Engineer: The binder covers a patch of helices, strands and loops on a thiamine-phosphate synthase ThiN domain-containing protein from Nitrososphaerota. It is an antibody Fv, numbered sequentially along each chain.

Target: MMGLRHLRRPGLGRRGMSRSEAPWFGASRHVANAVLTAMKFDPRIRSAMNLRYDKRLIEAAEKLGWTVSFYDRREEPEEIKRLEGRTVPWGIEVAVRRVGGRVPDLVYHLGDWGKEPMTLVFGRDSMDVVDKVRRLVAEASR

Starting design: VH: EVQLQQSGPELVKPGASVKVSCKASGYTFTDDDIYWVKQNHGESLEWIAYIEPRADRSFYNQKFQGKATVTLDKSSSTAFMHLNSLTSEDSAVYYCARKSKRHFFWGQGTLVTVSA VL: QAVVTQESALTTSPGETVTLTCRSSTGSGAALAFANWVQEKPDHLFSGLIGVYSSRLPGVPARFSGSLTGDKAVLTITGAQTEDEAIYFCALTYGNRFVFGGGTKLTVL

The predicted pose of the binder on its target:
């Protein structure tokens, strides 16, 4: 069994769908916050998956005709940086606005001091996200 | 405060190439995005390209694909723009601008004159 | 392909409040948060005024402010000065693209 390591974490997309039922810590809380924020702009988007940042994944998404956006942590207001759990909602809103108010297929950021890069793939449900990530990785591998 | 120093004016013949430099001075950052802009004789501005160093990516205005190539030497904090196959329509003032967080800082411009 | 529209020219007097506008042909107000403003003075001297999120650059006089109104980004000069006579460009970021408006020539008489 060899697939994407993200696909071997089947709950990640589901965490984005089921966040309201349980407390979350770490990366799963970030994905849930991202989905909740995206839903403000498109309530049909109910799932996301976190991937390691890789330039080739970004380029592959563009070749697939996906909407790709980003946010820049260096632009984050200090009052947001000081509050736990506020960076991701702020960043997703920025990314959505950058492409005209549409929820992107993929949002990334390159981090800041002490913050790792991140890539999120959004979809309607966990199966949609898994399928999108499989297509993305296949394109990046060419 | 970051200051941008561009290379001096160029007078070149049609068909030639030119390389414009843009050096940051003072306290230097290699992570700021670098934008290149053309100012036409009618005073209009056109974005040419930008470099996102942290992503190791460059983005081009489709109009300038094949005409311009942008690069960055991180060790000297110097950005370069190469223009090939010059024509009289390439005669313009060319600017670099550096985005630091939310703000854009502009170089002084480089006049390129293409004359037979 | 996005087109950014600005007034071609405006005239004001010293002490007056003047507003310059910047609008995108794609119509989305969401991307206007990334509008930025640059001033061109004689001899092709460009100075940034307002960055993304209407953030005033260091050293720019407080009379310059940026805002968003519906489908427009707005540069306001409160109490215009004679040295504010210049050409003002806005630029928008849309995805990975950067688009300039045609510029507004401000005359202060």

Analyst: That surface mixes charged residues, including K55, D72, R74 and E75, with hydrophobic ones such as Y108 and L110. All structures and outcomes here are computed, not measured.

Engineer: Light-chain N96 grazes target E62 and F70. Does N96W sacrifice binding strength?

Analyst: Yes, predicted strength falls sharply. The tryptophan lies against target I58 and Y108, while heavy-chain R54 and D56 lose salt bridges to target D72 and K55. Fitting the ring here may displace the binder.

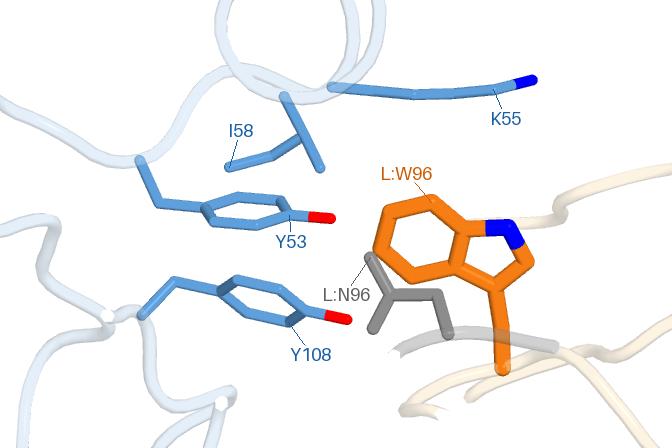
Light-chain N96W near target K55, I58 and Y108, with the old binder laid onto the new pose (old side chain gray, new orange, target blue). Here and below, any dashes link polar atoms that lie close in one sampled model; only those that persist from model to model count as bonds in the text.

Engineer: Take heavy-chain D32L+R54D with light-chain T93M+Y94R. R54 pairs with target D72 and grips the L110 loop, Y94 meets target V99, and D32 and T93 make marginal contact. Is this likely to be harmful?

Analyst: Likely very harmful, with no reliable pose emerging. Reversing R54's charge beside target D72 is a plausible cause, though not an isolated one.

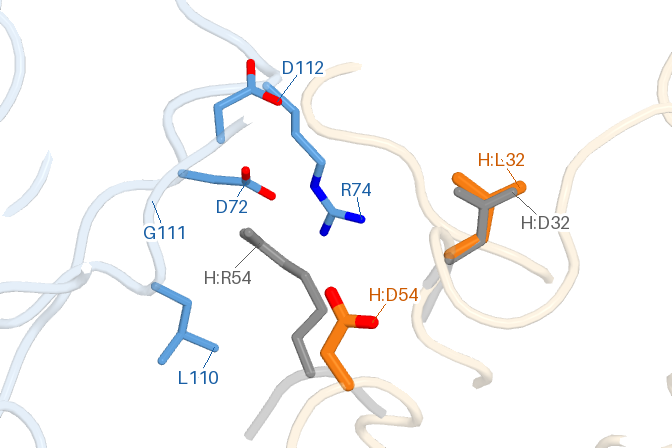
Heavy-chain R54D and D32L, laid onto the earlier pose, near target D72, R74 and L110.

Engineer: Light-chain F34 rests against target V94, R97 and R98. How would binding shift with F34W?

Analyst: It would likely weaken. The tryptophan hydrogen-bonds to target E75 but leaves R97, and light-chain Y53 loses its own bond to E75. The larger ring seems to trade contacts unfavorably.

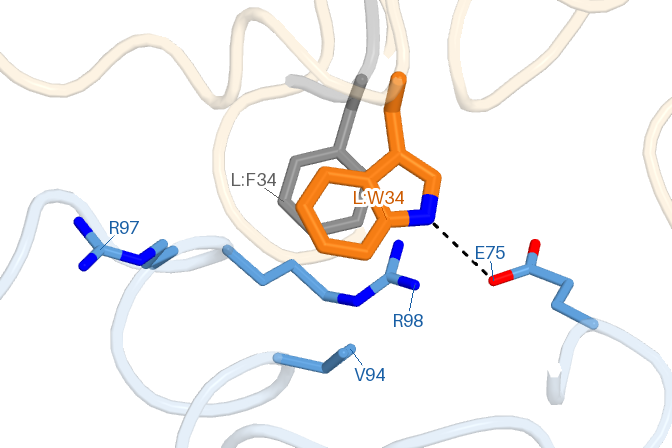
Light-chain F34W with target E75, V94, R97 and R98.

Engineer: Light-chain G95 shares a backbone hydrogen bond with target R98. Does G95Y hurt?

Analyst: No, predicted binding is essentially unchanged. The bond survives and the ring reaches target V99, apparently adding little. The starting design stays.

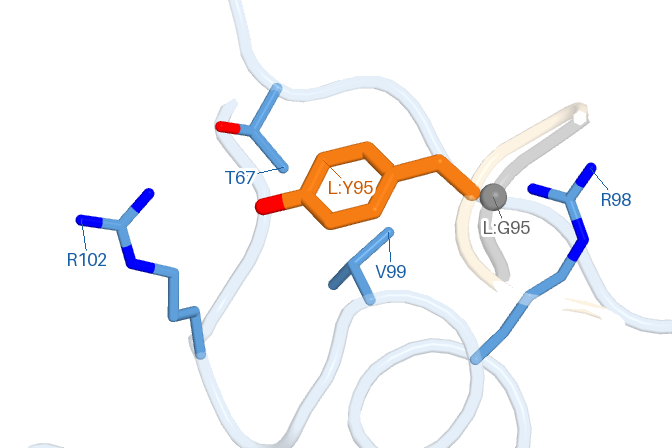
Light-chain G95Y with target R98 and V99.

Engineer: Does G95I, at that same glycine, sacrifice strength?

Analyst: Yes, a great deal in the prediction. The isoleucine sits against target S69 and F70, and the R98 bond disappears. Since tyrosine fits, branching near the backbone may matter more than size.

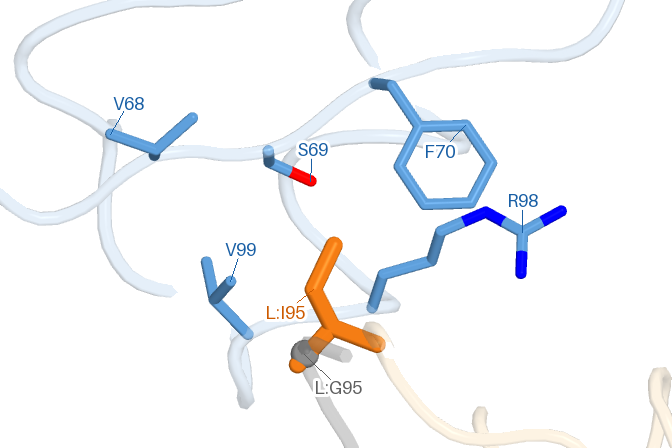
Light-chain G95I with target S69, F70 and R98.

Engineer: Heavy-chain R102 leans on target E75 and hydrogen-bonds to its backbone. Is R102I likely to be harmful?

Analyst: Likely very harmful, and the binder finds no dependable placement. A branched hydrophobic residue may suit this acidic stretch poorly.

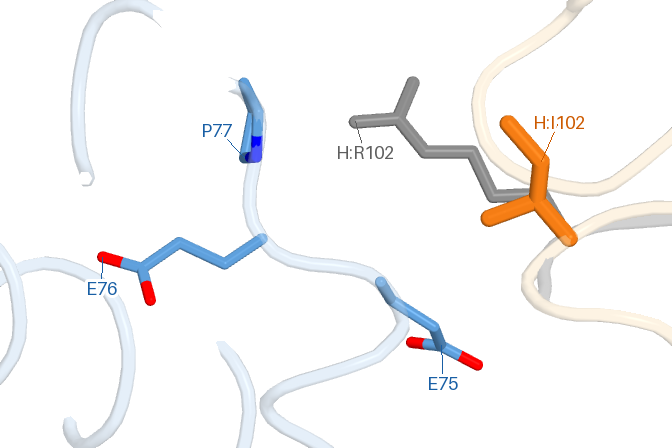
Heavy-chain R102I with target E75, E76 and P77.

Engineer: How would binding shift with serine replacing that arginine, R102S?

Analyst: It would probably not shift, so R102 stays. Serine only brushes target E75, suggesting that the arginine's contacts are dispensable and the trouble lies with isoleucine itself.

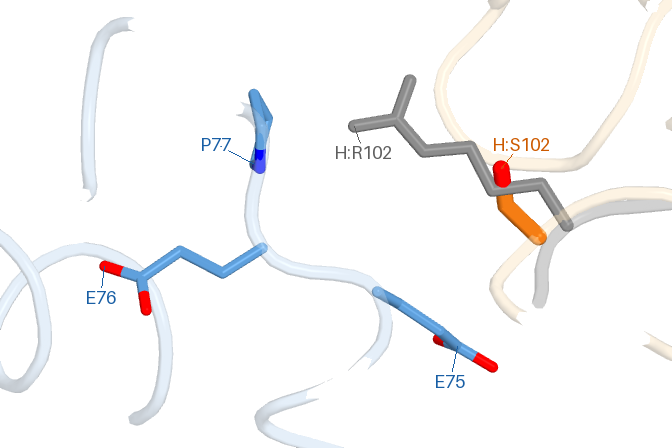
Heavy-chain R102S with target E75, E76 and P77.

Engineer: Heavy-chain E52 just reaches target Y108 and L110. Does E52Q hurt?

Analyst: No, it is predicted to help, and this becomes the best design so far. Glutamine hydrogen-bonds to target Y108, and neighboring heavy-chain residues gain contacts with target Y53, K55 and I58. A neutral amide probably sits more comfortably than a charge beside hydrophobic residues.

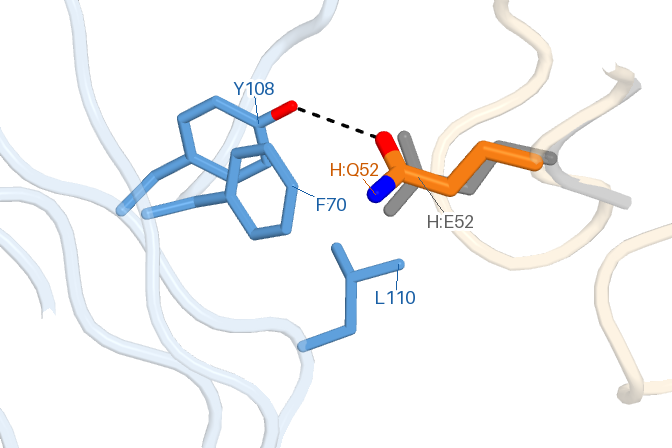
Heavy-chain E52Q with target F70, Y108 and L110.

Engineer: Heavy-chain K101 lies against target R74. Does K101G sacrifice strength?

Analyst: No, predicted strength improves, and the mutation is carried forward. Glycine makes little contact, but heavy-chain K99 gains a salt bridge to target D72. Removing a positive charge beside R74 may let the loop settle.

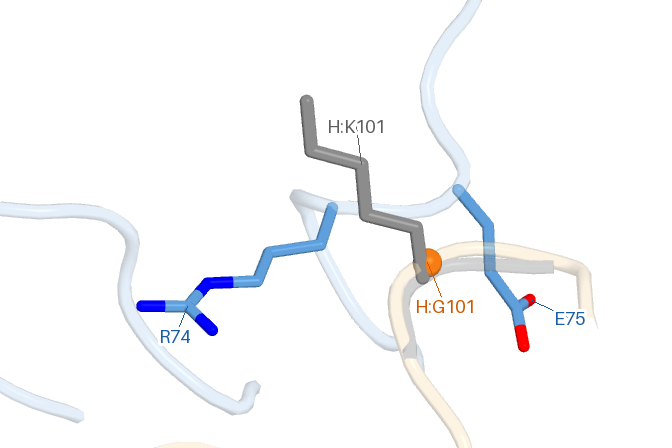
Heavy-chain K101G with target R74 and E75.

Engineer: Heavy-chain D33 sits near target D72, another negative charge. Is D33G likely to be harmful?

Analyst: Likely very harmful, leaving no credible pose. The contacts don't explain this, though glycine could loosen the loop.

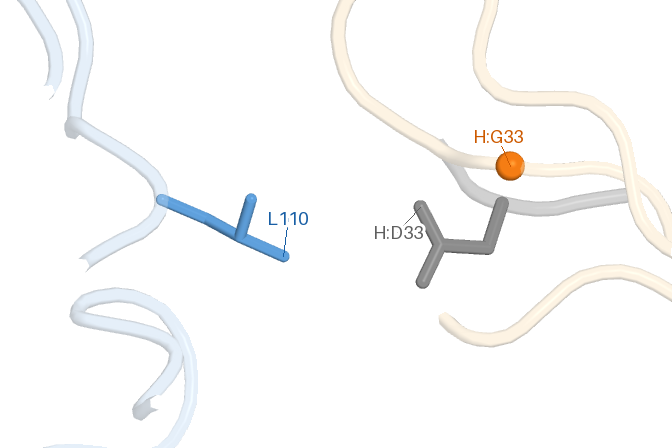
Heavy-chain D33G, laid onto the earlier pose, near target L110.

Engineer: Consider heavy-chain D31Y+A55V with light-chain G29Q+N96W. D31 pairs with target R74, A55 makes a backbone hydrogen bond to target Y53, G29 has no stable contact, and N96 grazes the target. How would binding shift?

Analyst: It would probably strengthen, and all four are kept. Y31 lies against target D112 and W113, while V55 nestles among target Y53, Y108, L110 and P117. Heavy-chain R54 leaves target D72 and bonds to the backbone of D112 and K115. Q29 makes no stable contact, and W96, so costly alone, now only skims target R98. The added hydrophobic packing may explain the gain, but no single mutation can be credited.

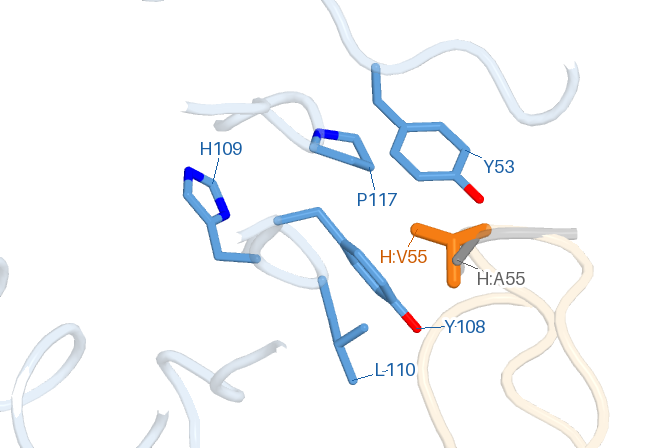
Heavy-chain A55V with target Y53, Y108, L110 and P117.

Engineer: Take heavy-chain D33S+R57H with light-chain Y53L+T93D. D33 is near target D72, R57 engages target I58, E62 and Y108, Y53 meets target P77 and W90, and T93 has no lasting contact. Does this hurt?

Analyst: Yes, predicted binding suffers badly, with no trustworthy pose. Losing R57's salt bridge, Y53's hydrogen bond or the D33 side chain could each contribute.

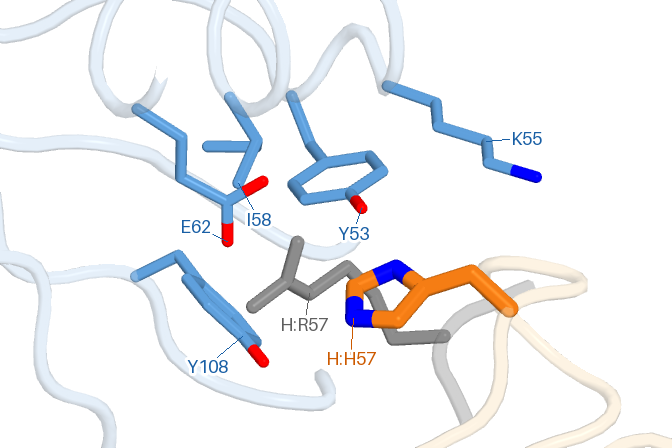
Heavy-chain R57H, laid onto the earlier pose, near target I58, E62 and Y108.

Engineer: Light-chain F34 now rests against target E75. Does F34Q sacrifice strength?

Analyst: Yes, modelled strength drops. Glutamine hydrogen-bonds to E75, but heavy-chain D32 and K99 lose salt bridges to target R74 and D72. As with tryptophan, the new bond seems a poor exchange for phenylalanine's fit.

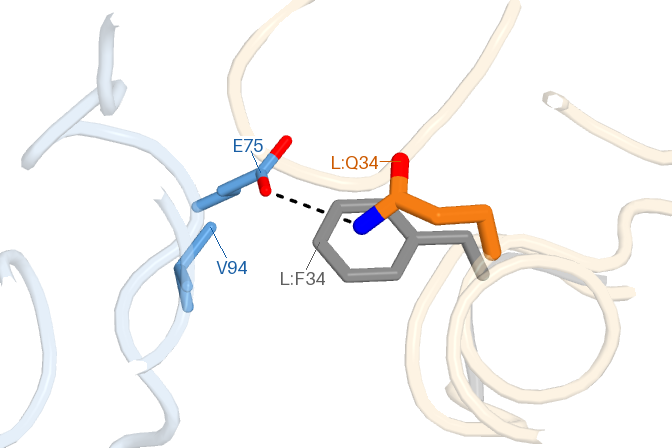
Light-chain F34Q with target E75 and V94.

Engineer: Consider heavy-chain D32H+Y50F+D56E+F59R. D32 and D56 pair with target R74 and K55, while Y50 grazes target F70 and F59 lies against it. Is this likely to be harmful?

Analyst: Likely very harmful. H32 loses the salt bridge, F50 loses contact, and R59 trades F70 for target E62. E56 keeps its salt bridge but loses its other K55 contacts. These losses may add up, though their shares are unknown.

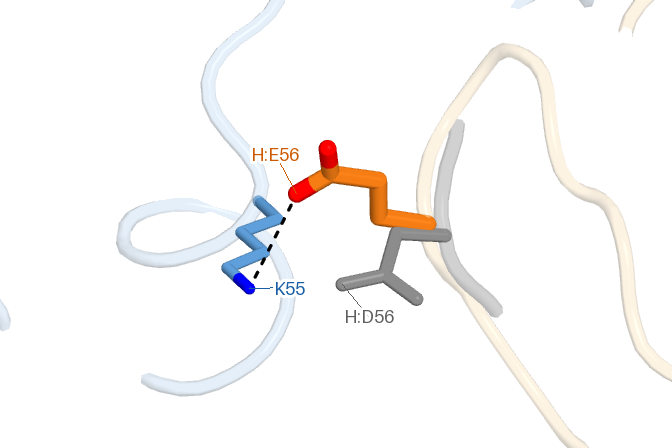
Heavy-chain D56E with target K55.

Engineer: How would binding shift with heavy-chain D56E+G101F and light-chain F34L+G95P? D56 holds target K55, G101 skims target R74 and E75, F34 meets E75, and G95 bonds to target R98.

Analyst: It would likely weaken greatly, and no convincing pose appears. Bulk at heavy-chain 101 or a rigid proline at light-chain 95 could be responsible, but neither is isolated.

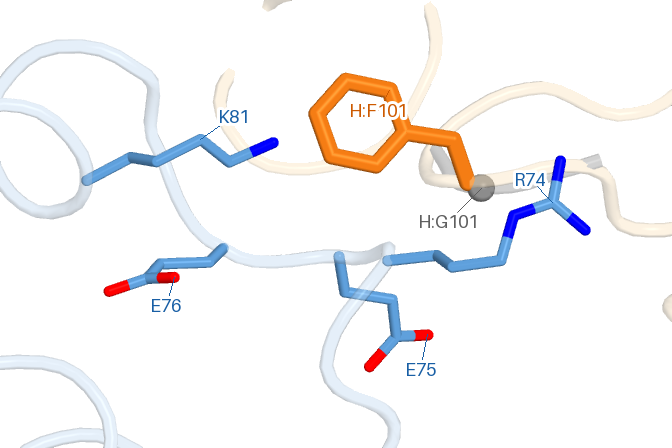
Heavy-chain G101F, laid onto the earlier pose, near target R74, E75 and E76.

Engineer: Which design is best overall?

Analyst: The one carrying heavy-chain D31Y+E52Q+A55V+K101G and light-chain G29Q+N96W. It is predicted to bind far better than the start, with a confidently modelled interface.

Final design: VH: EVQLQQSGPELVKPGASVKVSCKASGYTFTYDDIYWVKQNHGESLEWIAYIQPRVDRSFYNQKFQGKATVTLDKSSSTAFMHLNSLTSEDSAVYYCARKSGRHFFWGQGTLVTVSA VL: QAVVTQESALTTSPGETVTLTCRSSTGSQAALAFANWVQEKPDHLFSGLIGVYSSRLPGVPARFSGSLTGDKAVLTITGAQTEDEAIYFCALTYGWRFVFGGGTKLTVL

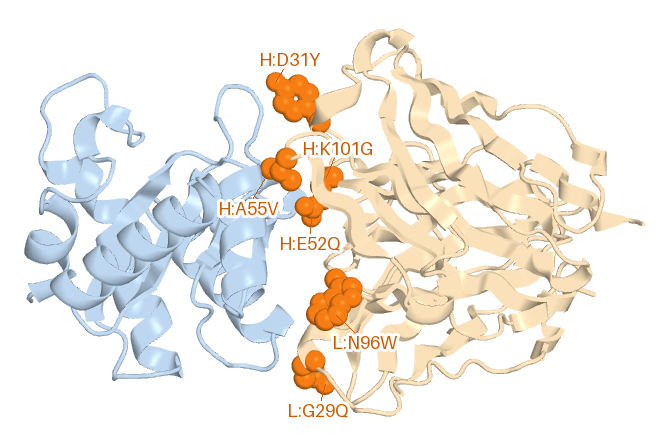
The final complex, target pale blue and binder pale orange, with changed side chains as orange spheres.

Engineer: What does this target want from a binder?

Analyst: The predictions favor an interface carried mostly by the heavy chain, with neutral Q52 against target Y108 and little bulk or charge at 101. The favored design also puts hydrophobic V55 and aromatic Y31 against the target's L110 to P117 loop, whose backbone heavy-chain R54 holds. Complementary charges surround these: heavy-chain D32 with target R74, D56 with K55, R57 with E62, and K99 with D72 and E75.

They also favor keeping heavy-chain D33 and light-chain F34, and avoiding isoleucine at heavy-chain 102 or light-chain 95. Tryptophan at light-chain 96 appears acceptable only alongside other mutations.